The target is a protein-serine/threonine phosphatase from flowering plants (Mesangiospermae).

Target sequence: MCVEGLDDAAGTLAFGDHENDRRDGAAMERVCENNFVPFIRSGEWSDIGGRDYMEDAHVCISDLAKNFGSNSVDDEVISFYGVFDGHNGKDAAHYVRDNLPRVIVEDADFPLELEKVVKRSFVQTDSKFAEKFSHHKGLCSGTTALTAMIFGRSLLVANAGDCRAVLSRRGTAIEMSKDHRPCCMNERKRVESLGGYVDDGYLNGQLAVTRALGDWHLEVMKGTGRAGGGGAGGGPLSAEPELKMVTLSKDDEFLIIGSDGVWDSFSSQNAV

Starting nanobody binder, numbered sequentially: EVQLVESGGGLVQAGGSLRLSCVASGINYNGFLMAWYRQPPGNERDWVATIIGKGTLYADSVKGRFTVSRDNAKNTLYLQMNSLEPEDTATYYCWDFMNQIWGQGTLVTVSS

All structures and binding effects here are computed estimates, and none has been tested by experiment.

Problem: The binder's Leu33 (CDR1) packs against target Ile256 and Phe266, and its Trp95 (CDR3) against target Gly171. What do Leu33→Tyr and Trp95→Phe do together?

Solution: The predicted effect is strongly negative, and no reliable complex emerges. Tyrosine may crowd a spot suited to an aliphatic side chain, or the smaller ring at 95 may cover Gly171 poorly.

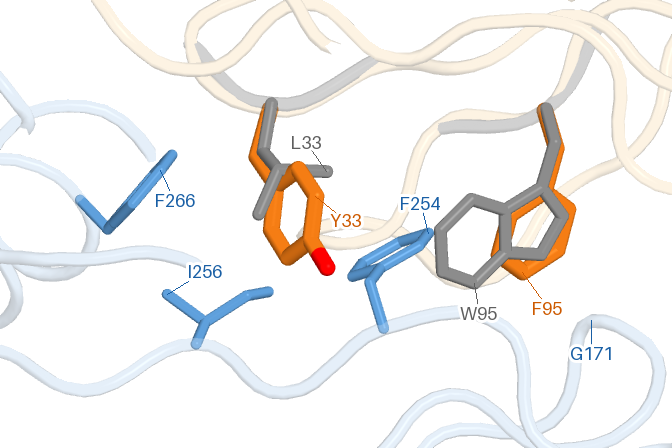
Leu33→Tyr and Trp95→Phe overlaid on the earlier pose near Gly171, Ile256 and Phe266, with old side chains gray, new ones orange and target residues blue. These views use one predicted model apiece and draw its polar contacts as dashes; the text goes by what most predictions agree on, which may be fewer bonds.

Problem: Binder Asn28 (CDR1) grazes target Asn270, Ala271 and Val272, while Lys54 (CDR2) forms a salt bridge with the target's Glu44. How does Asn28→Trp with Lys54→Tyr fare?

Solution: Predicted affinity is much lower, and the binder's placement becomes uncertain. Tyrosine cannot supply the charge for the salt bridge, though the bulky tryptophan could also be responsible.

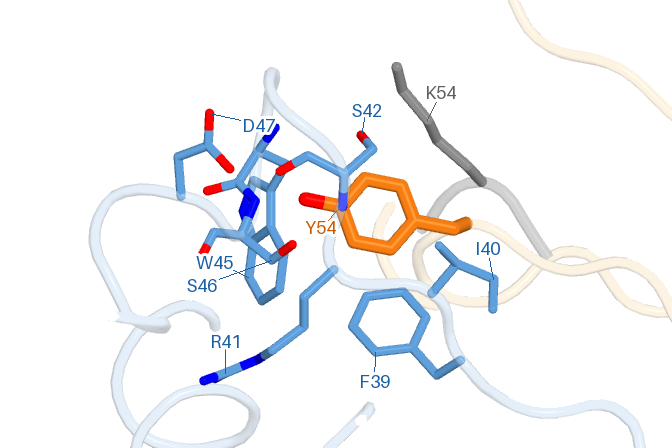
Lys54→Tyr overlaid on the earlier pose near target Phe39, Arg41 and Asp47.

Problem: Binder Phe97 (CDR3) rests on target Val166, Ala173 and Trp263. What happens when Phe97→Gln accompanies Asn28→Tyr at the lightly touching CDR1 position?

Solution: The calculation heavily disfavors the pair and finds no dependable pose. A polar amide probably suits this hydrophobic patch poorly, but the tyrosine's share is unknown.

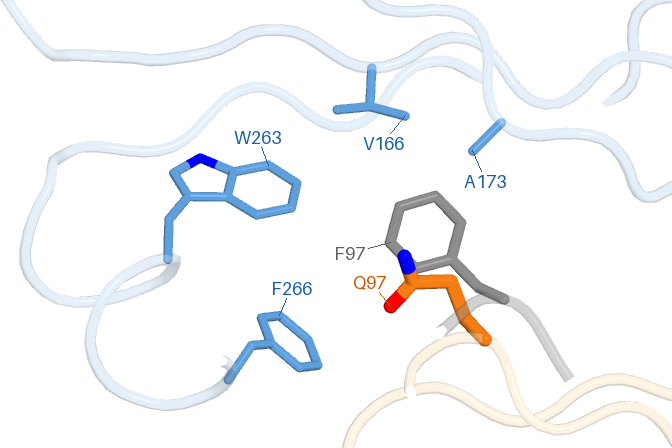
Phe97→Gln with target Val166, Ala173, Trp263 and Phe266.

Problem: In the binder's CDR2, Thr56 brushes target Val37, and Leu57 lies against Thr12, Ala14 and Val37. What follows from Thr56→Leu and Leu57→Pro?

Solution: This variant is expected to reduce affinity sharply, and its binding mode is unresolved. Proline has less reach than leucine and restricts the backbone, which may disturb CDR2, although neither edit is tested alone.

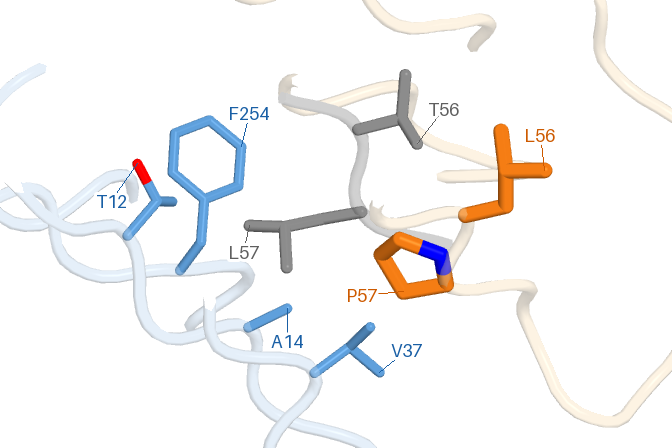
Thr56→Leu and Leu57→Pro with target Thr12, Ala14, Val37 and Phe254.

Problem: Binder Tyr29 (CDR1) has no lasting contact with the target. Does Tyr29→Ser matter?

Solution: Predicted affinity is essentially unchanged, so the starting nanobody remains the best design so far. Serine also stays clear of the target, which probably explains the indifference. Elsewhere, the binder's framework Tyr37 gains a hydrogen bond to the backbone of target Gly171.

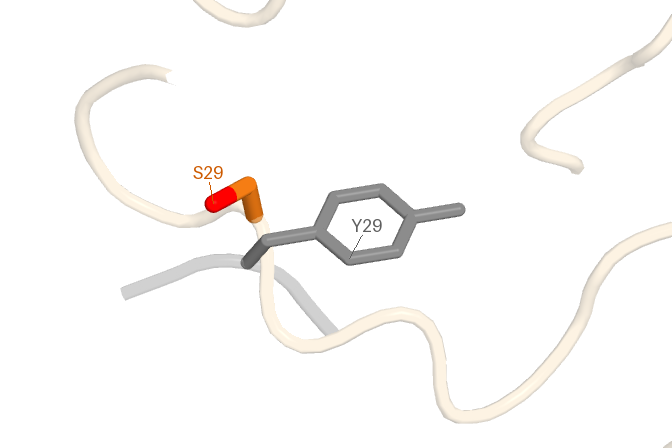
Tyr29→Ser, with no target residue near enough to draw.

Problem: Binder Gly53 (CDR2) only just reaches target Phe39, and Phe97 covers Val166, Ala173 and Trp263. What do Gly53→Leu and Phe97→Leu yield?

Solution: The computed effect is about neutral, and neither edit is kept. Leu53 meets target Arg41 and Phe266, while Leu97 retains only Ala173. Binder Ile52 and Leu57 gain target Ile256 and Phe254 respectively, and Tyr37 bonds to the Gly171 backbone. Gains and losses may cancel, but a ring at 97 appears dispensable.

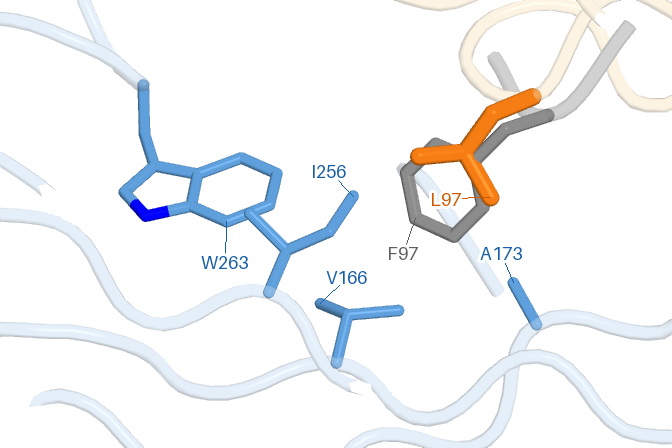
Phe97→Leu with target Val166, Ala173, Ile256 and Trp263.

Problem: Binder Ile52 (CDR2) packs against target Phe39, and Asn28 skims Asn270 through Val272. How does Asn28→Thr with Ile52→Val compare?

Solution: The calculation shows no real preference, so the starting design stays. Thr28 makes no steady contact, Val52 still reaches Phe39, and binder Leu57 adds target Phe254. Valine likely preserves enough of isoleucine's branched, nonpolar shape.

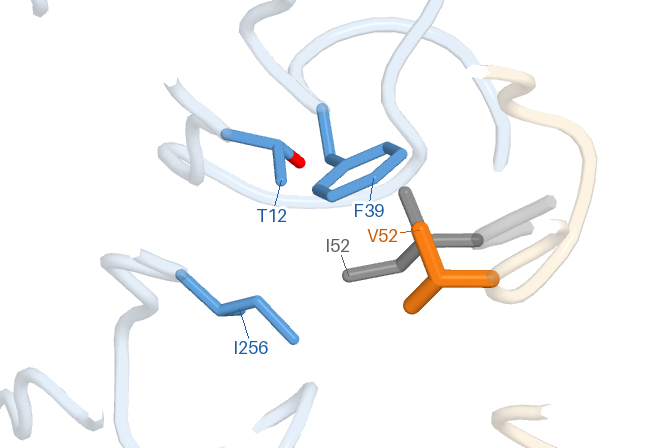
Ile52→Val with target Thr12, Phe39 and Ile256.

Problem: Binder Asn99 (CDR3) makes faint contact with target Asn270. What is the effect of Asn99→Tyr?

Solution: The edit is computed to be unfavorable. Tyr99 packs against target Phe266, but the binder shifts: its Phe32 leaves target Phe39, its Trp47 leaves Phe254, and its Tyr37 loses a hydrogen bond to Ser168. The new aromatic contact seems to cost more than it brings.

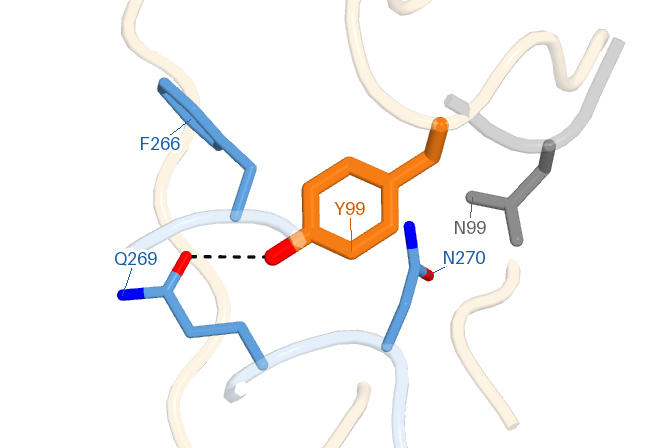
Asn99→Tyr with target Phe266, Gln269 and Asn270.

Problem: Binder Leu57 sits on target Thr12, Ala14 and Val37, and Phe97 on Val166, Ala173 and Trp263. What about Leu57→Arg with Phe97→Leu?

Solution: Predicted affinity is far lower, with no credible docked arrangement. Since Leu97 is tolerated alongside Leu53, suspicion falls on arginine, which would bring a charge onto a largely nonpolar surface.

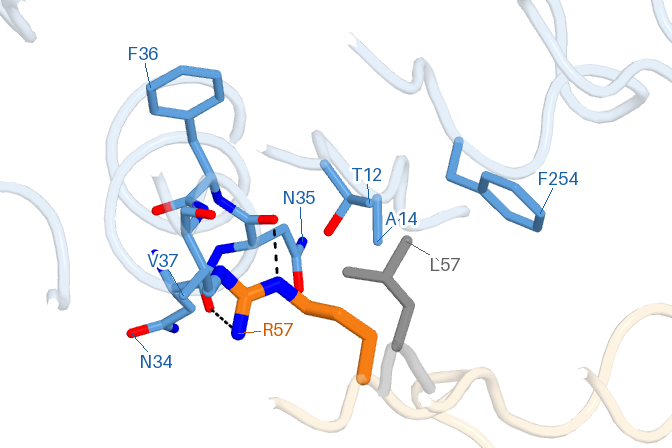
Leu57→Arg with target Thr12, Ala14, Val37 and Phe254.

Problem: What does Phe97→Ser do alone, at the binder position facing target Val166, Ala173 and Trp263?

Solution: The predicted effect is severely negative, and the complex cannot be modelled with confidence. Small, polar serine probably leaves the patch uncovered. With the glutamine and leucine variants, this suggests that position 97 needs hydrophobic bulk.

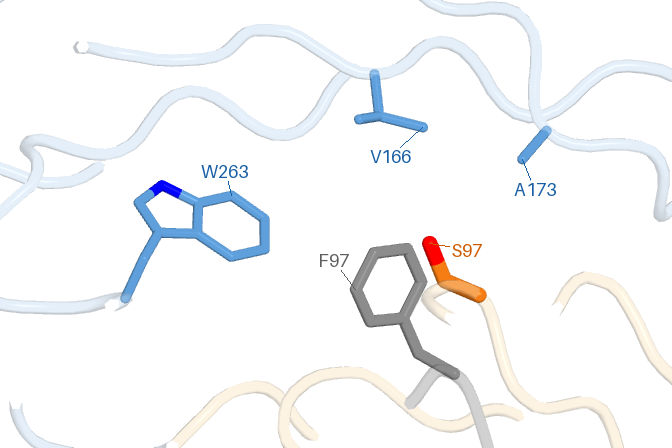
Phe97→Ser with target Val166, Ala173 and Trp263.

Problem: Binder Leu33 touches target Ile256 and Phe266, and Phe97 touches Val166, Ala173 and Trp263. How do Leu33→Ile and Phe97→Leu fare together?

Solution: They are expected to enhance affinity, and this variant becomes the best design so far. In a shifted pose, Ile33 keeps both partners and adds Trp263, while Leu97 trades Trp263 for Phe254. Binder Ile52 gains target Ile256, Leu57 gains Phe254 and Tyr37 bonds to the Gly171 backbone, though Phe32 loses Phe39. The two aliphatic side chains may share the hydrophobic surface more snugly, but neither can take sole credit.

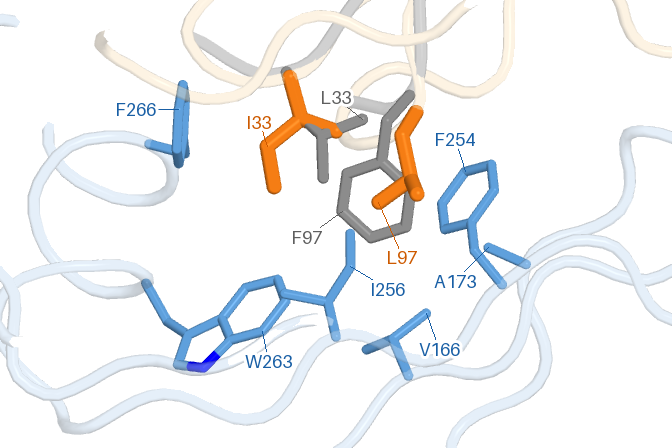
Leu33→Ile and Phe97→Leu with target Val166, Ala173, Phe254, Ile256, Trp263 and Phe266.

Problem: In this design, binder Phe32 (CDR1) lies against target Val262 and Phe266, and Ile52 against Thr12 and Ile256. What comes of Phe32→Leu and Ile52→Lys?

Solution: The pair is computed to be highly unfavorable and gives no trustworthy pose. Lysine may bury a charge beside Ile256, and leucine gives up aromatic packing with Phe266. Either could account for the loss.

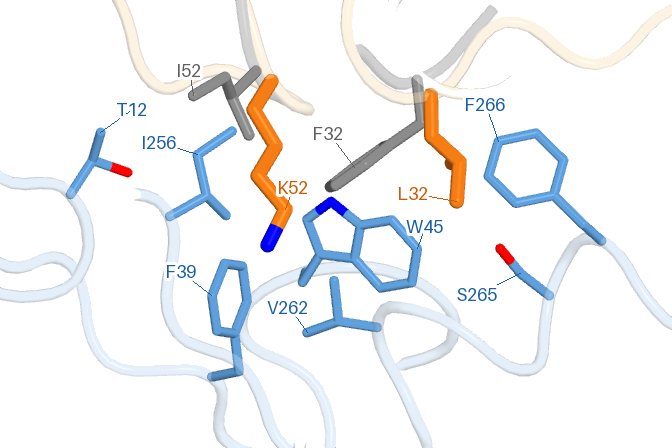
Phe32→Leu and Ile52→Lys with target Thr12, Ile256, Val262 and Phe266.

Problem: Binder Gln100 (CDR3) has only a glancing contact with target Ala173. What does Gln100→Asn change?

Solution: The edit is favored by the calculation and joins Ile33 and Leu97 in the best design so far. Asn100 has no stable target contact, but the pose moves. Binder Asn30 forms a hydrogen bond to target Gln269, Phe32 regains Phe39, and Leu97 loses Val166. The benefit is probably indirect, perhaps because the shorter side chain lets CDR3 settle differently.

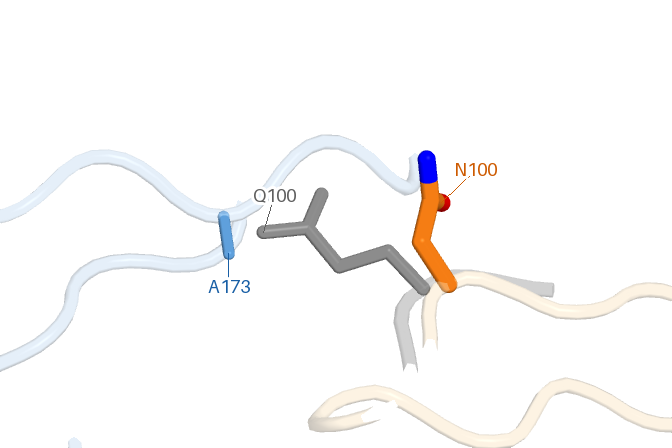
Gln100→Asn with target Ala173.

Problem: Binder Tyr29 still has no steady partner, and Ile52 now rests on target Ile256. What do Tyr29→Ser and Ile52→Val do in this background?

Solution: Predicted affinity is higher, and both edits are kept. Ser29 stays off the target, while Val52 contacts Thr12 as well as Ile256. As the pose shifts, binder Asn30, Phe32 and Asn99 lose their packing with target Gln269, Phe39 and Phe266 respectively. These contacts do not readily explain the gain. Both edits appeared earlier in neutral variants, so their value may depend on each other or on the intervening edits.

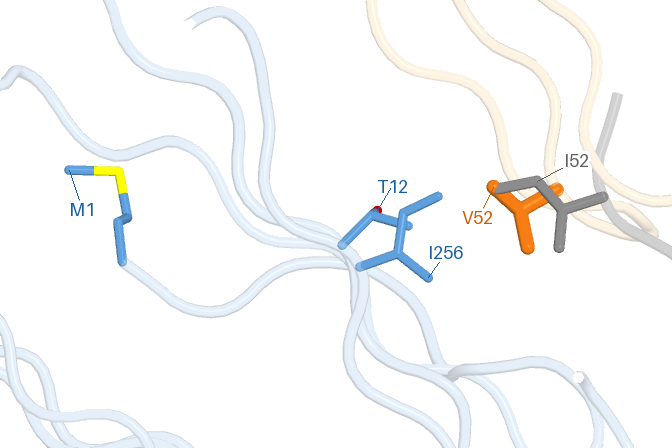
Ile52→Val with target Met1, Thr12 and Ile256.

This last variant is the best overall, combining Tyr29→Ser, Leu33→Ile, Ile52→Val, Phe97→Leu and Gln100→Asn. Its interface is modelled with confidence, and its predicted affinity is far higher than that of the starting nanobody.

Final sequence: EVQLVESGGGLVQAGGSLRLSCVASGINSNGFIMAWYRQPPGNERDWVATIVGKGTLYADSVKGRFTVSRDNAKNTLYLQMNSLEPEDTATYYCWDLMNNIWGQGTLVTVSS

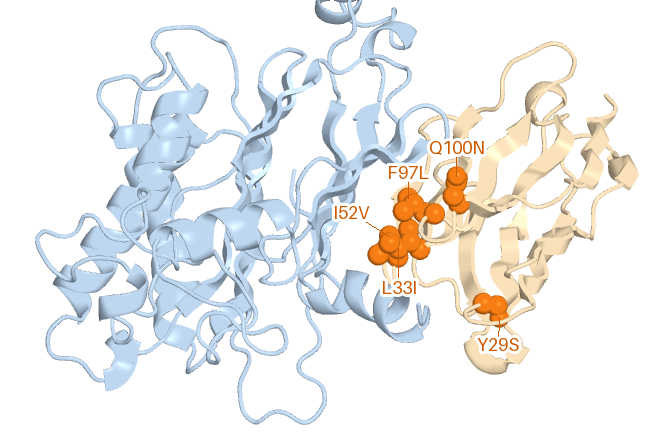
The final complex, with the target pale blue, the binder pale orange and side chains that differ from the start as orange spheres.

The predictions favor close hydrophobic coverage of the target's strand residues Ala173, Phe254 and Ile256 and its helix residues Val262, Trp263 and Phe266. Medium aliphatic side chains suit binder positions 33 and 97, with Phe32 and Met98 against the helix. Valine at 52 and leucine at 57 extend the coverage toward target Thr12 and Ala14.

The favored design also retains its framework contacts. Binder Trp47 and Thr50 pack on target Phe254, and Trp102 joins CDR3's Trp95 at Gly171. Polar anchors come from binder Tyr37, hydrogen-bonded to target Ser168 and Glu253, from binder Glu44, paired with Arg170, and from Asn28, bonded to the Gln269 backbone. Smaller polar residues do well at 29 and 100, which make no steady contact.

The calculations argue against a small polar residue at 97 and tyrosine at 99. Less certainly, since these edits come in pairs, they discourage glutamine at 97, positive charge at 52 or 57, proline at 57, large aromatics at 28 or 33, and replacing Phe32, Lys54 or Trp95.